Interviewer: The target is the putative MTH538 TIR-like protein, possibly just one domain of it: MVPRPRFTADVSAISWNTGHRLTLTTWDGTKVTKHVFLSFVEEDLELVRLFRGQAKNKNSTLAFDDYSVKVPYNSVDAGYIRSRITEKIRAASTTICLIGSSTSTSQWVAWEIEKSVALGNKVIGVRLSSSANHRVPAALTAARATVLSWNIDQIVREIG

The starting nanobody, numbered sequentially along its chain, is: EVKLVESGGGLVQPGGSLRLSCAASGSLSSFQFVGWYRQTPGKQRDLVADIDSDGFTDYGDSVKGRFTISRDNTKNTVYLQMNSLKPEDTAVYYCYGTLSGSGKYWGQGTQVTVSS

This is the structural model for those sequences.
């Protein structure tokens, strides 16, 4: 069983970005690592893992992070969870909201999108299914975020 | 139209204190995040502090333990209490806010200068 409670950063990408590398431009062979925070609901975790694997296979310089273990939004422990999510969003340049059947009703997803906007991340949405029943979270619409289908080439290009 | 107006900046000696205020022209309760950025000459704006609608606070590393953010929705105002001020806190401080589902809104800025 793949463990669910995980604070995992892509260590290889983070190590190279800790102040020891210069950012190069893209048209002459850039070596820029893109740090991406993934926002999703736990029920979608298996699809999220598949997405992450496909995207890294297409572009190995992507570094993904998330915080998948969450307590109830209004619990006494939610302050700790907010601080941990904030650390991960701050370390990222892009936030991707992965949209499944219950994503639009998640208070944690809404909070993560709003915090991403507050911290200046690029924010996009990606639909995990072609089903028309999956509502786009209002926070994405209000942020005017691009919402893409599960098209790895297009998503990787959108990240940059 | 939402307008954010900062006040309370000024000149203070190292080790001193200042309290910044940010008054919102619309309802402050509409902001999911409201807080402060600062900018020193030649640098990008840095997060100083923000506070969400549930009262969760976030602080930049250089100000943790010295600065305290609070919001008073009845006065439609956000406050930044700055203690143990250092010369490196010298900057223009900007109030900002995010309306639920909207982008950032910025104030005009207030100068804080810490020098003897």
């Amino acid at each position: 069983m793949v463990p669910r409670p995980r604070f995992t950063a892509d260590v290889s990408a983070i190590s190279w970005n800790t102040g020891h590398r210069l950012t190069l431009t893209t048209w002459d062979g850039t070596k820029v690592t893109k740090h991406v925070f993934l926002s999703f609901v736990e029920e979608d975790l298996e699809l999220v893992r598949l997405f992450r694997g496909q995207a890294k296979n297409k572009n190995s310089t992507l570094a993904f992070d998330d915080y998948s273990v969450k307590v109830p939004y209004n619990s006494v422990d939610a302050g700790y969870i907010r601080s941990r999510i904030t650390e991960k969003i701050r370390a990222a340049s892009t936030t991707i909201c992965l949209i499944g059947s219950s994503t639009s009703t998640s208070q944690w997803v809404a909070w993560e999108i709003e915090k991403s906007v507050a911290l200046g991340n690029k924010v996009i949405g990606v639909r995990l299914s072609s089903s028309a029943n999956h509502r786009v979270p209002a926070a994405l619409t209000a942020a005017r975020a691009t919402v893409l289908s599960w098209n790895i080439d297009q998503i990787v290009r959108e990240i940059g | 139209e939402v307008k954010l107006v900062e006040s309370g900046g000024g000149l203070v000696q190292p080790g001193g204190s200042l309290r910044l205020s940010c008054a919102a022209s619309g309802s402050l309760s509409s902001f999911q995040f409201v807080g402060w950025y600062r900018q020193t000459p030649g640098k990008q704006r840095d997060l100083v502090a923000d506070i969400d609608s549930d009262g969760f606070t976030d602080y930049g590393d250089s100000v943790k333990g010295r600065f305290t953010i609070s919001r008073d929705n009845t006065k439609n105002t956000v406050y930044l209490q700055m203690n143990s001020l250092k010369p490196e806190d010298t900057a223009v401080y900007y109030c900002y806010g995010t309306l639920s589902g909207s982008g950032k809104y910025w104030g005009q800025g207030t100068q804080v200068t810490v020098s003897s």

Designer: Every structure and effect on binding here comes from a prediction model's assessment of the interface, not from measurement.

Interviewer: The first design changes the binder's CDR1, with isoleucine in place of Leu28 and methionine in place of Gln32. What do the original residues touch?

Designer: Leu28 has no steady contact, and Gln32 rests against the target's Glu114. The pair is predicted to bind better and becomes the running best. Met32 reaches the target's Trp111 as well, plausibly because a flexible, nonpolar chain suits an aromatic ring. Ile28 makes no steady contact either, though an indirect contribution is possible.

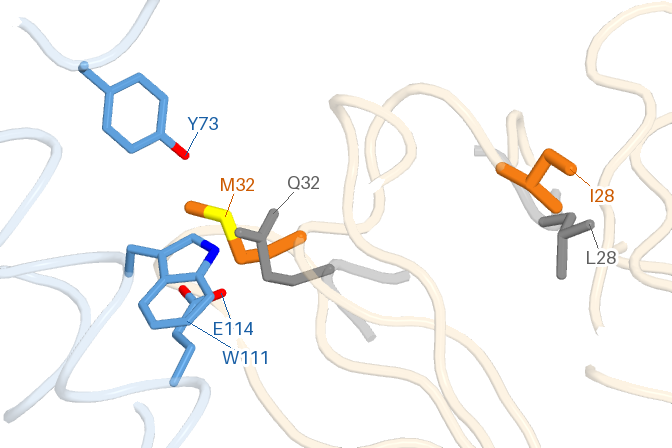
Methionine in place of Gln32 and isoleucine in place of Leu28, with target Trp111 and Glu114; old side chains are gray, new ones orange and target residues blue. Dashes in these pictures mark polar contacts in a single prediction; a bond that most other predictions lack is treated as absent in the text.

Interviewer: What about valine in place of Met32, with arginine in place of Ser100 in CDR3?

Designer: Met32 lies against target Trp111 and Glu114, while Ser100 only grazes Glu114. This is computed to be unfavorable. Valine loses Trp111, probably for lack of reach, and arginine forms no salt bridge. The backbone hydrogen bond from binder Gly101 to target Glu114 also disappears.

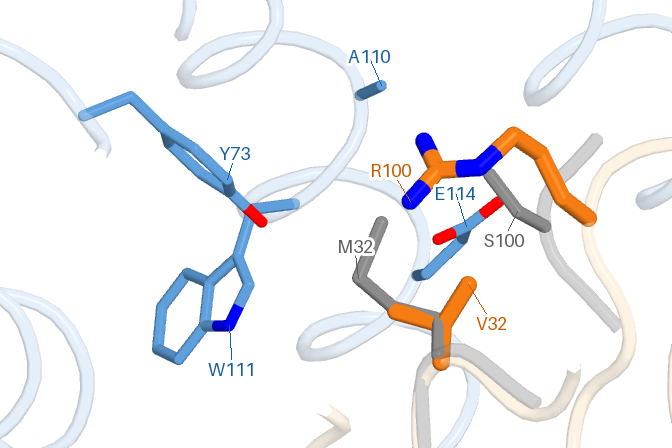
Valine in place of Met32 and arginine in place of Ser100, with target Trp111 and Glu114.

Interviewer: And arginine in place of Phe33, plus tryptophan in place of Asp58 in CDR2?

Designer: Phe33 sits against target Trp111, Glu114 and Lys115; Asp58 forms salt bridges with target Arg90 and Lys115. The design is far less likely to bind, by the model, which cannot place it confidently. Adding a positive charge and removing a negative one near Lys115 probably suits this basic patch poorly.

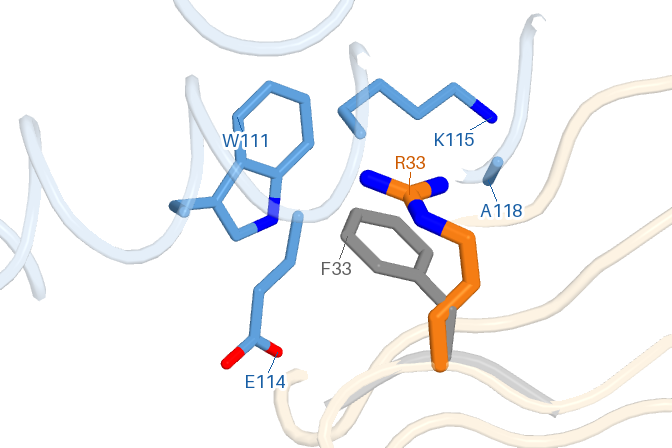
Arginine in place of Phe33, laid onto the earlier pose, with target Trp111, Glu114 and Lys115.

Interviewer: How does tyrosine in place of Met32 fare, alongside leucine in place of Ser102?

Designer: Met32 has its contacts with target Trp111 and Glu114, and Ser102 brushes target Ala142. The mutations are expected to reduce affinity. Tyrosine keeps both partners and adds target Ala110, leucine still only brushes Ala142, and binder Lys104 loses target Val117. These contacts don't clearly explain the result.

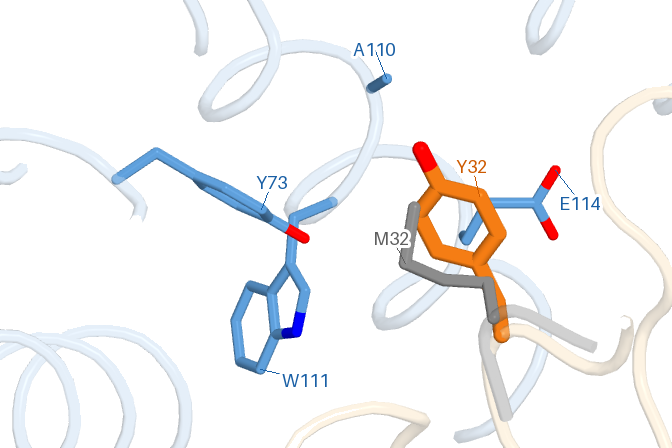
Tyrosine in place of Met32, with target Ala110, Trp111 and Glu114.

Interviewer: Suppose we have leucine in place of Met32 and alanine in place of Gly101.

Designer: That alters the side chain against target Trp111 and the residue whose backbone bonds to target Glu114. Predicted binding is much worse. Leucine retains methionine's partners, but Ala101 loses the hydrogen bond and barely reaches target Ala142. The loop may need glycine's backbone freedom, though leucine could share the blame.

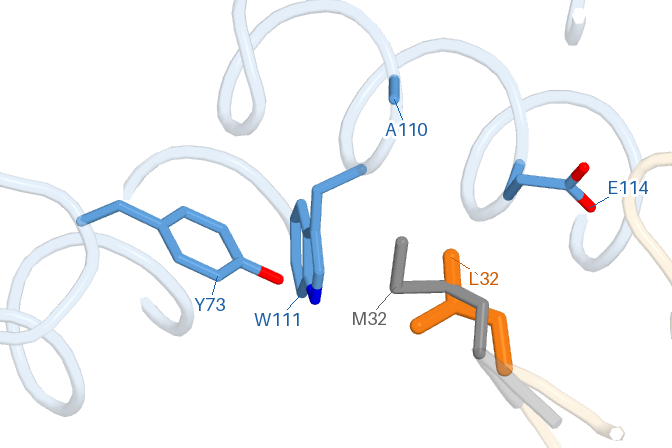
Leucine in place of Met32, with target Trp111 and Glu114.

Interviewer: What happens with serine in place of Phe56 and phenylalanine in place of Lys104?

Designer: Phe56, in CDR2, nestles against target Arg82, Ser83 and Trp111; Lys104, in CDR3, leans on target Val117. The combination is computed to be strongly unfavorable, with no reliable binding arrangement. Serine probably cannot replace the ring's broad packing surface, and losing lysine's charge may also matter.

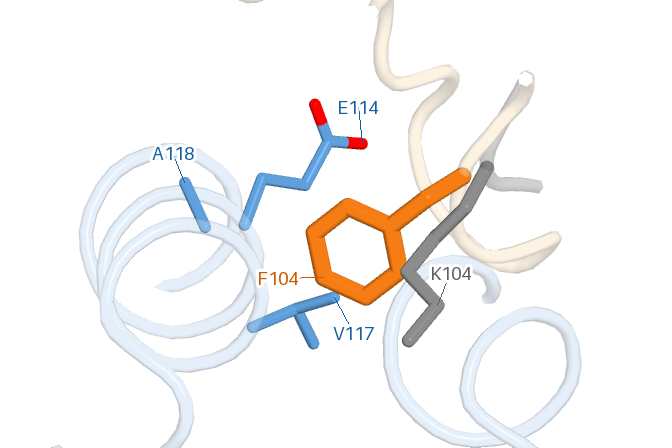
Phenylalanine in place of Lys104, laid onto the earlier pose, with target Glu114, Val117 and Ala118.

Interviewer: Next is asparagine in place of Asp54, with leucine in place of Tyr96.

Designer: Asp54, in CDR2, packs against and forms a salt bridge with target Arg82. Tyr96, in CDR3, touches target Ala118. The change is predicted to boost binding, so both mutations join the running best. Asn54 hydrogen-bonds to target Asn74 and Arg82, perhaps because an amide can both donate and accept. Leu96 has no steady contact. Binder Thr98 gains packing against target Glu114, while binder Tyr37 and Gly101 lose hydrogen bonds and Lys104 leaves target Val117. Neither mutation can be credited alone.

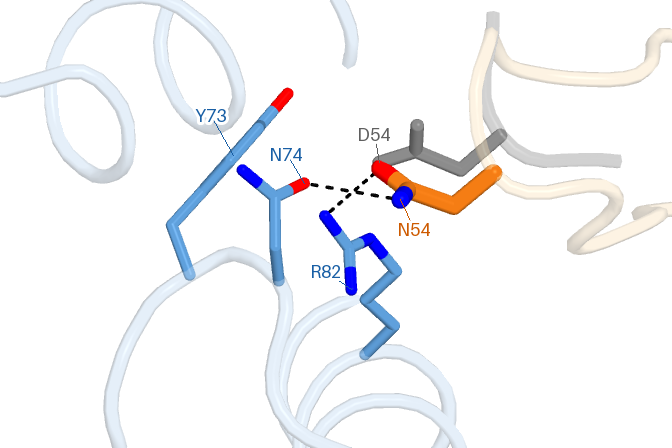
Asparagine in place of Asp54, with target Asn74 and Arg82.

Interviewer: From there, what about glutamine in place of Asp50 and tryptophan in place of Phe56?

Designer: Asp50, in CDR2, pairs with target Lys115, and Phe56 contacts target Arg82, Ser83 and Trp111. Expected affinity falls sharply, and the placement becomes uncertain. Glutamine cannot form that salt bridge, and tryptophan may be too bulky for phenylalanine's space.

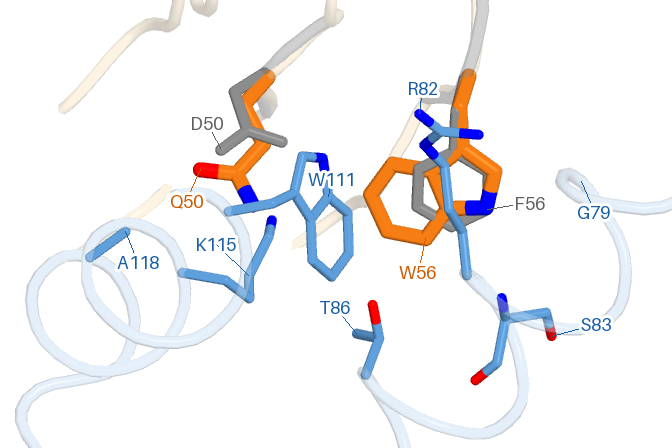
Glutamine in place of Asp50 and tryptophan in place of Phe56, laid onto the earlier pose, with target Arg82, Trp111 and Lys115.

Interviewer: And methionine in place of Phe33, together with valine in place of Asp52?

Designer: Both originals touch target Trp111: Phe33 through packing, and Asp52 through a hydrogen bond, alongside its salt bridge to target Arg82. This design is predicted to bind far worse, and no dependable pose emerges. Valine can make neither polar interaction, and methionine may be a poor substitute for a flat ring.

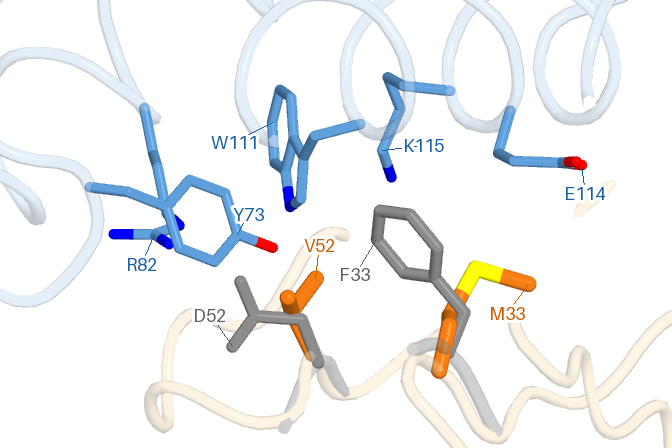
Methionine in place of Phe33 and valine in place of Asp52, laid onto the earlier pose, with target Arg82, Trp111 and Lys115.

Interviewer: In CDR3, how about tyrosine in place of Thr98 and aspartate in place of Gly101?

Designer: Thr98 rests on target Glu114, while Gly101 skims Glu114, Ala138, Ala139 and Ala142. The model makes binding much less likely and settles on no convincing pose. Both replacements may crowd the loop, and aspartate could be repelled by Glu114.

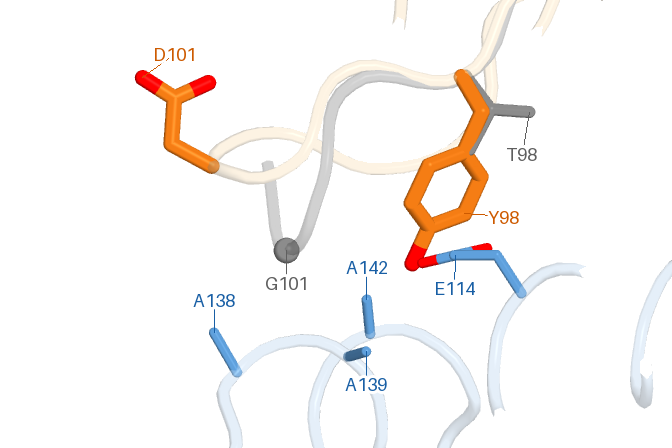
Tyrosine in place of Thr98 and aspartate in place of Gly101, laid onto the earlier pose, with target Glu114, Ala138, Ala139 and Ala142.

Interviewer: What follows from aspartate in place of Asn54 and isoleucine in place of Phe56?

Designer: Asn54 bonds to target Asn74 and Arg82, and Phe56 lies against Arg82, Ser83 and Trp111. Together the mutations are predicted to diminish binding greatly, leaving the pose unresolved. Earlier designs accommodate Asp54, so isoleucine is the likelier cause: it is hydrophobic, but branched rather than flat.

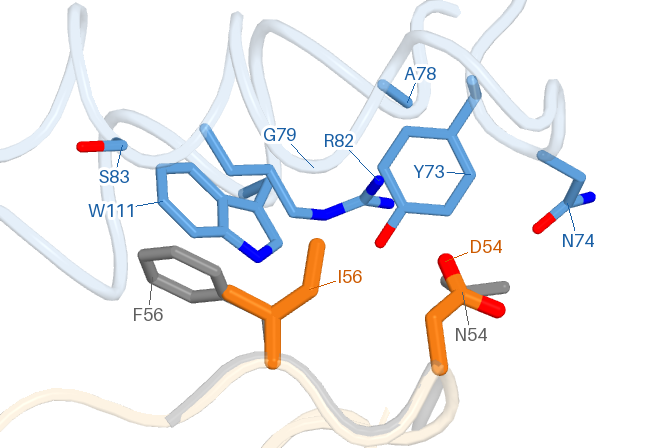
Aspartate in place of Asn54 and isoleucine in place of Phe56, laid onto the earlier pose, with target Asn74, Arg82 and Trp111.

Interviewer: Take glutamine in place of Tyr59 and arginine in place of Gly101.

Designer: Tyr59, in CDR2, hardly touches target Arg90, and Gly101 skims target Glu114 and nearby alanines. The computed effect is highly unfavorable. Gln59 stays marginal, Arg101 only grazes target Ala138, and binder Met32 loses target Glu114. With alanine, aspartate and arginine all appearing in much poorer designs, position 101 seems to favor having no side chain.

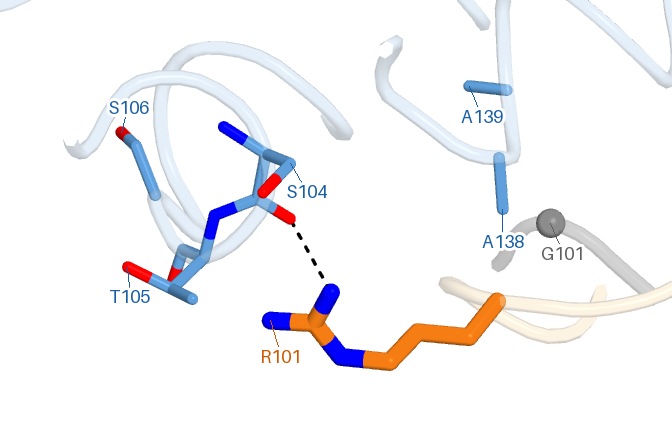
Arginine in place of Gly101, with target Ala138 and Ala139.

Interviewer: What about isoleucine in place of Ser53, with aspartate in place of Phe56?

Designer: Ser53, in CDR2, brushes target Tyr73; Phe56 covers target Arg82, Ser83 and Trp111. This is expected to reduce affinity severely, and the model cannot position the binder with confidence. Aspartate might attract Arg82, but probably cannot make up for the ring's packing. Isoleucine's role is unclear.

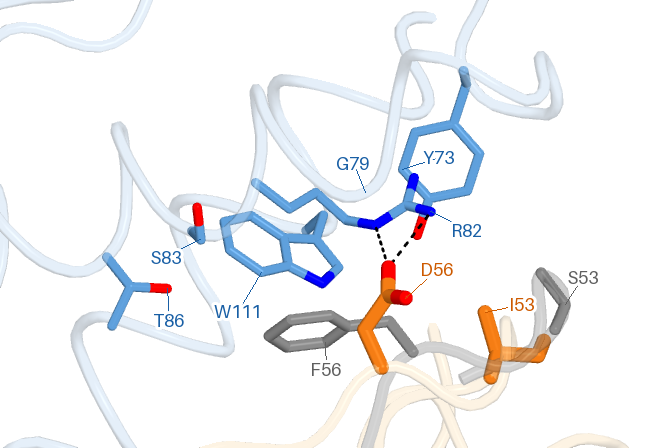
Isoleucine in place of Ser53 and aspartate in place of Phe56, with target Tyr73, Arg82 and Trp111.

Interviewer: And leucine in place of Tyr59, with glycine in place of Ser102?

Designer: Tyr59 grazes target Arg90, and Ser102 now has no steady contact. This design is more likely to bind, by the model, and becomes the running best. Leu59 remains peripheral, while Gly102 makes a backbone hydrogen bond to target Glu114. Extra flexibility may let the loop turn toward that carboxylate, although leucine could contribute too.

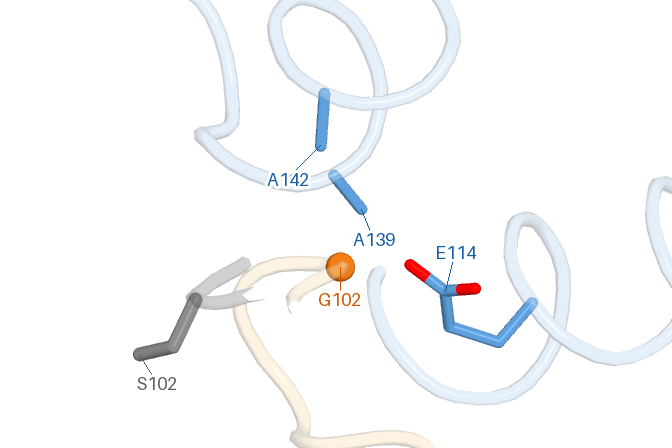
Glycine in place of Ser102, with the old binder laid onto the new pose and target Glu114, Ala139 and Ala142.

Interviewer: How does tyrosine in place of Asp58 do, with histidine in place of Leu99?

Designer: Asp58 bridges target Arg90 and Lys115, while Leu99, in CDR3, just reaches target Glu114. The pair is predicted to bind much worse. His99 stays marginal, and the binder shifts. Tyr58 packs against target Ser83, Thr86 and Glu87 and hydrogen-bonds to Glu87 and Arg90. Binder Asp46 gains a salt bridge to Arg90, and Phe33 reaches target Ala118. However, binder Met32 loses target Ala110 and Trp111, Asn54 loses target Asn74, and Asp61 approaches the like-charged Glu87. The new contacts apparently cannot compensate for these costs and Asp58's lost salt bridges.

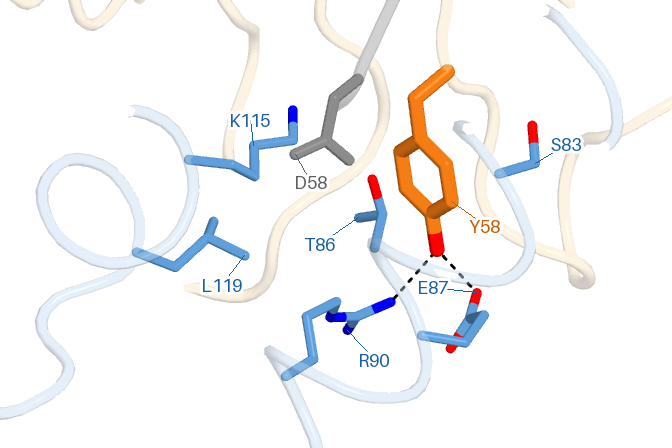
Tyrosine in place of Asp58, with target Glu87, Arg90 and Lys115.

Interviewer: What about tryptophan in place of both Phe33 and Phe56?

Designer: Both rings touch target Trp111, with Phe33 also against Glu114 and Lys115, and Phe56 against Arg82 and Ser83. The swap is computed to be very unfavorable and yields no trustworthy pose. Being aromatic seems insufficient; the larger rings may not fit at one or both sites.

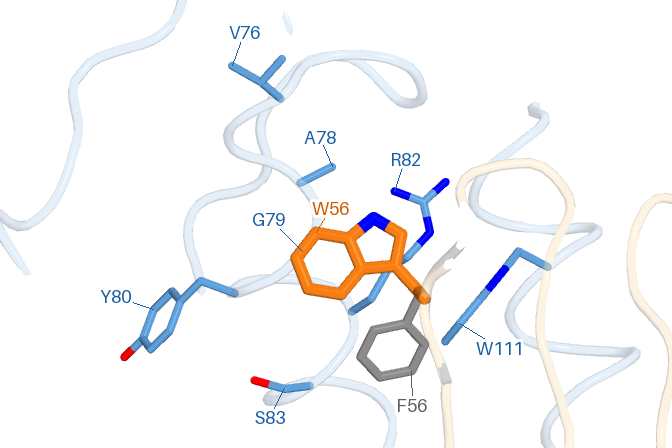
Tryptophan in place of Phe56, laid onto the earlier pose, with target Arg82, Ser83 and Trp111.

Interviewer: Which design is best overall?

Designer: The one carrying Ile28, Met32, Asn54, Leu59, Leu96 and Gly102. It has a confidently modelled interface and is predicted to bind far better than the start: EVKLVESGGGLVQPGGSLRLSCAASGSISSFMFVGWYRQTPGKQRDLVADIDSNGFTDLGDSVKGRFTISRDNTKNTVYLQMNSLKPEDTAVYYCLGTLSGGGKYWGQGTQVTVSS

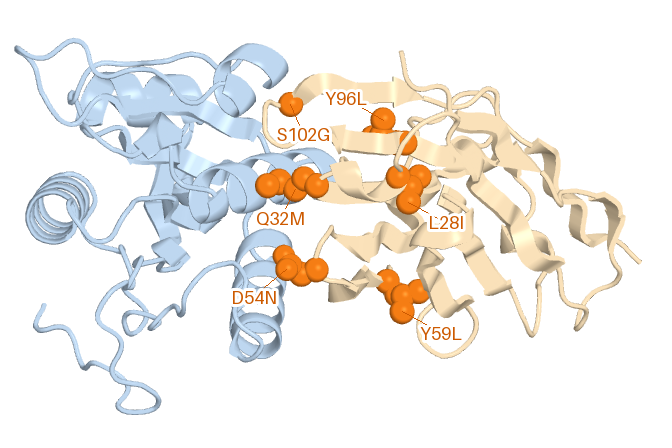
The final complex, with the target pale blue, the binder pale orange and side chains that differ from the start as orange spheres.

Interviewer: What does this target want from a binder?

Designer: The predictions favor nonpolar packing around the target's Trp111, supplied by binder Met32, Phe33 and Phe56. They favor acids facing its basic residues: binder Asp50 with Lys115, Asp52 with Arg82, and Asp58 with Arg90 and Lys115. An amide at binder position 54 links target Asn74 and Arg82. Around target Glu114, they favor a compact, flexible CDR3, with Thr98 packing, glycines at 101 and 102, and Lys104 forming a salt bridge.

Since the mutations come in pairs, individual preferences remain inferences. Still, the predictions argue against replacing either phenylalanine, even with a larger ring, removing those three aspartates, or adding a side chain at position 101.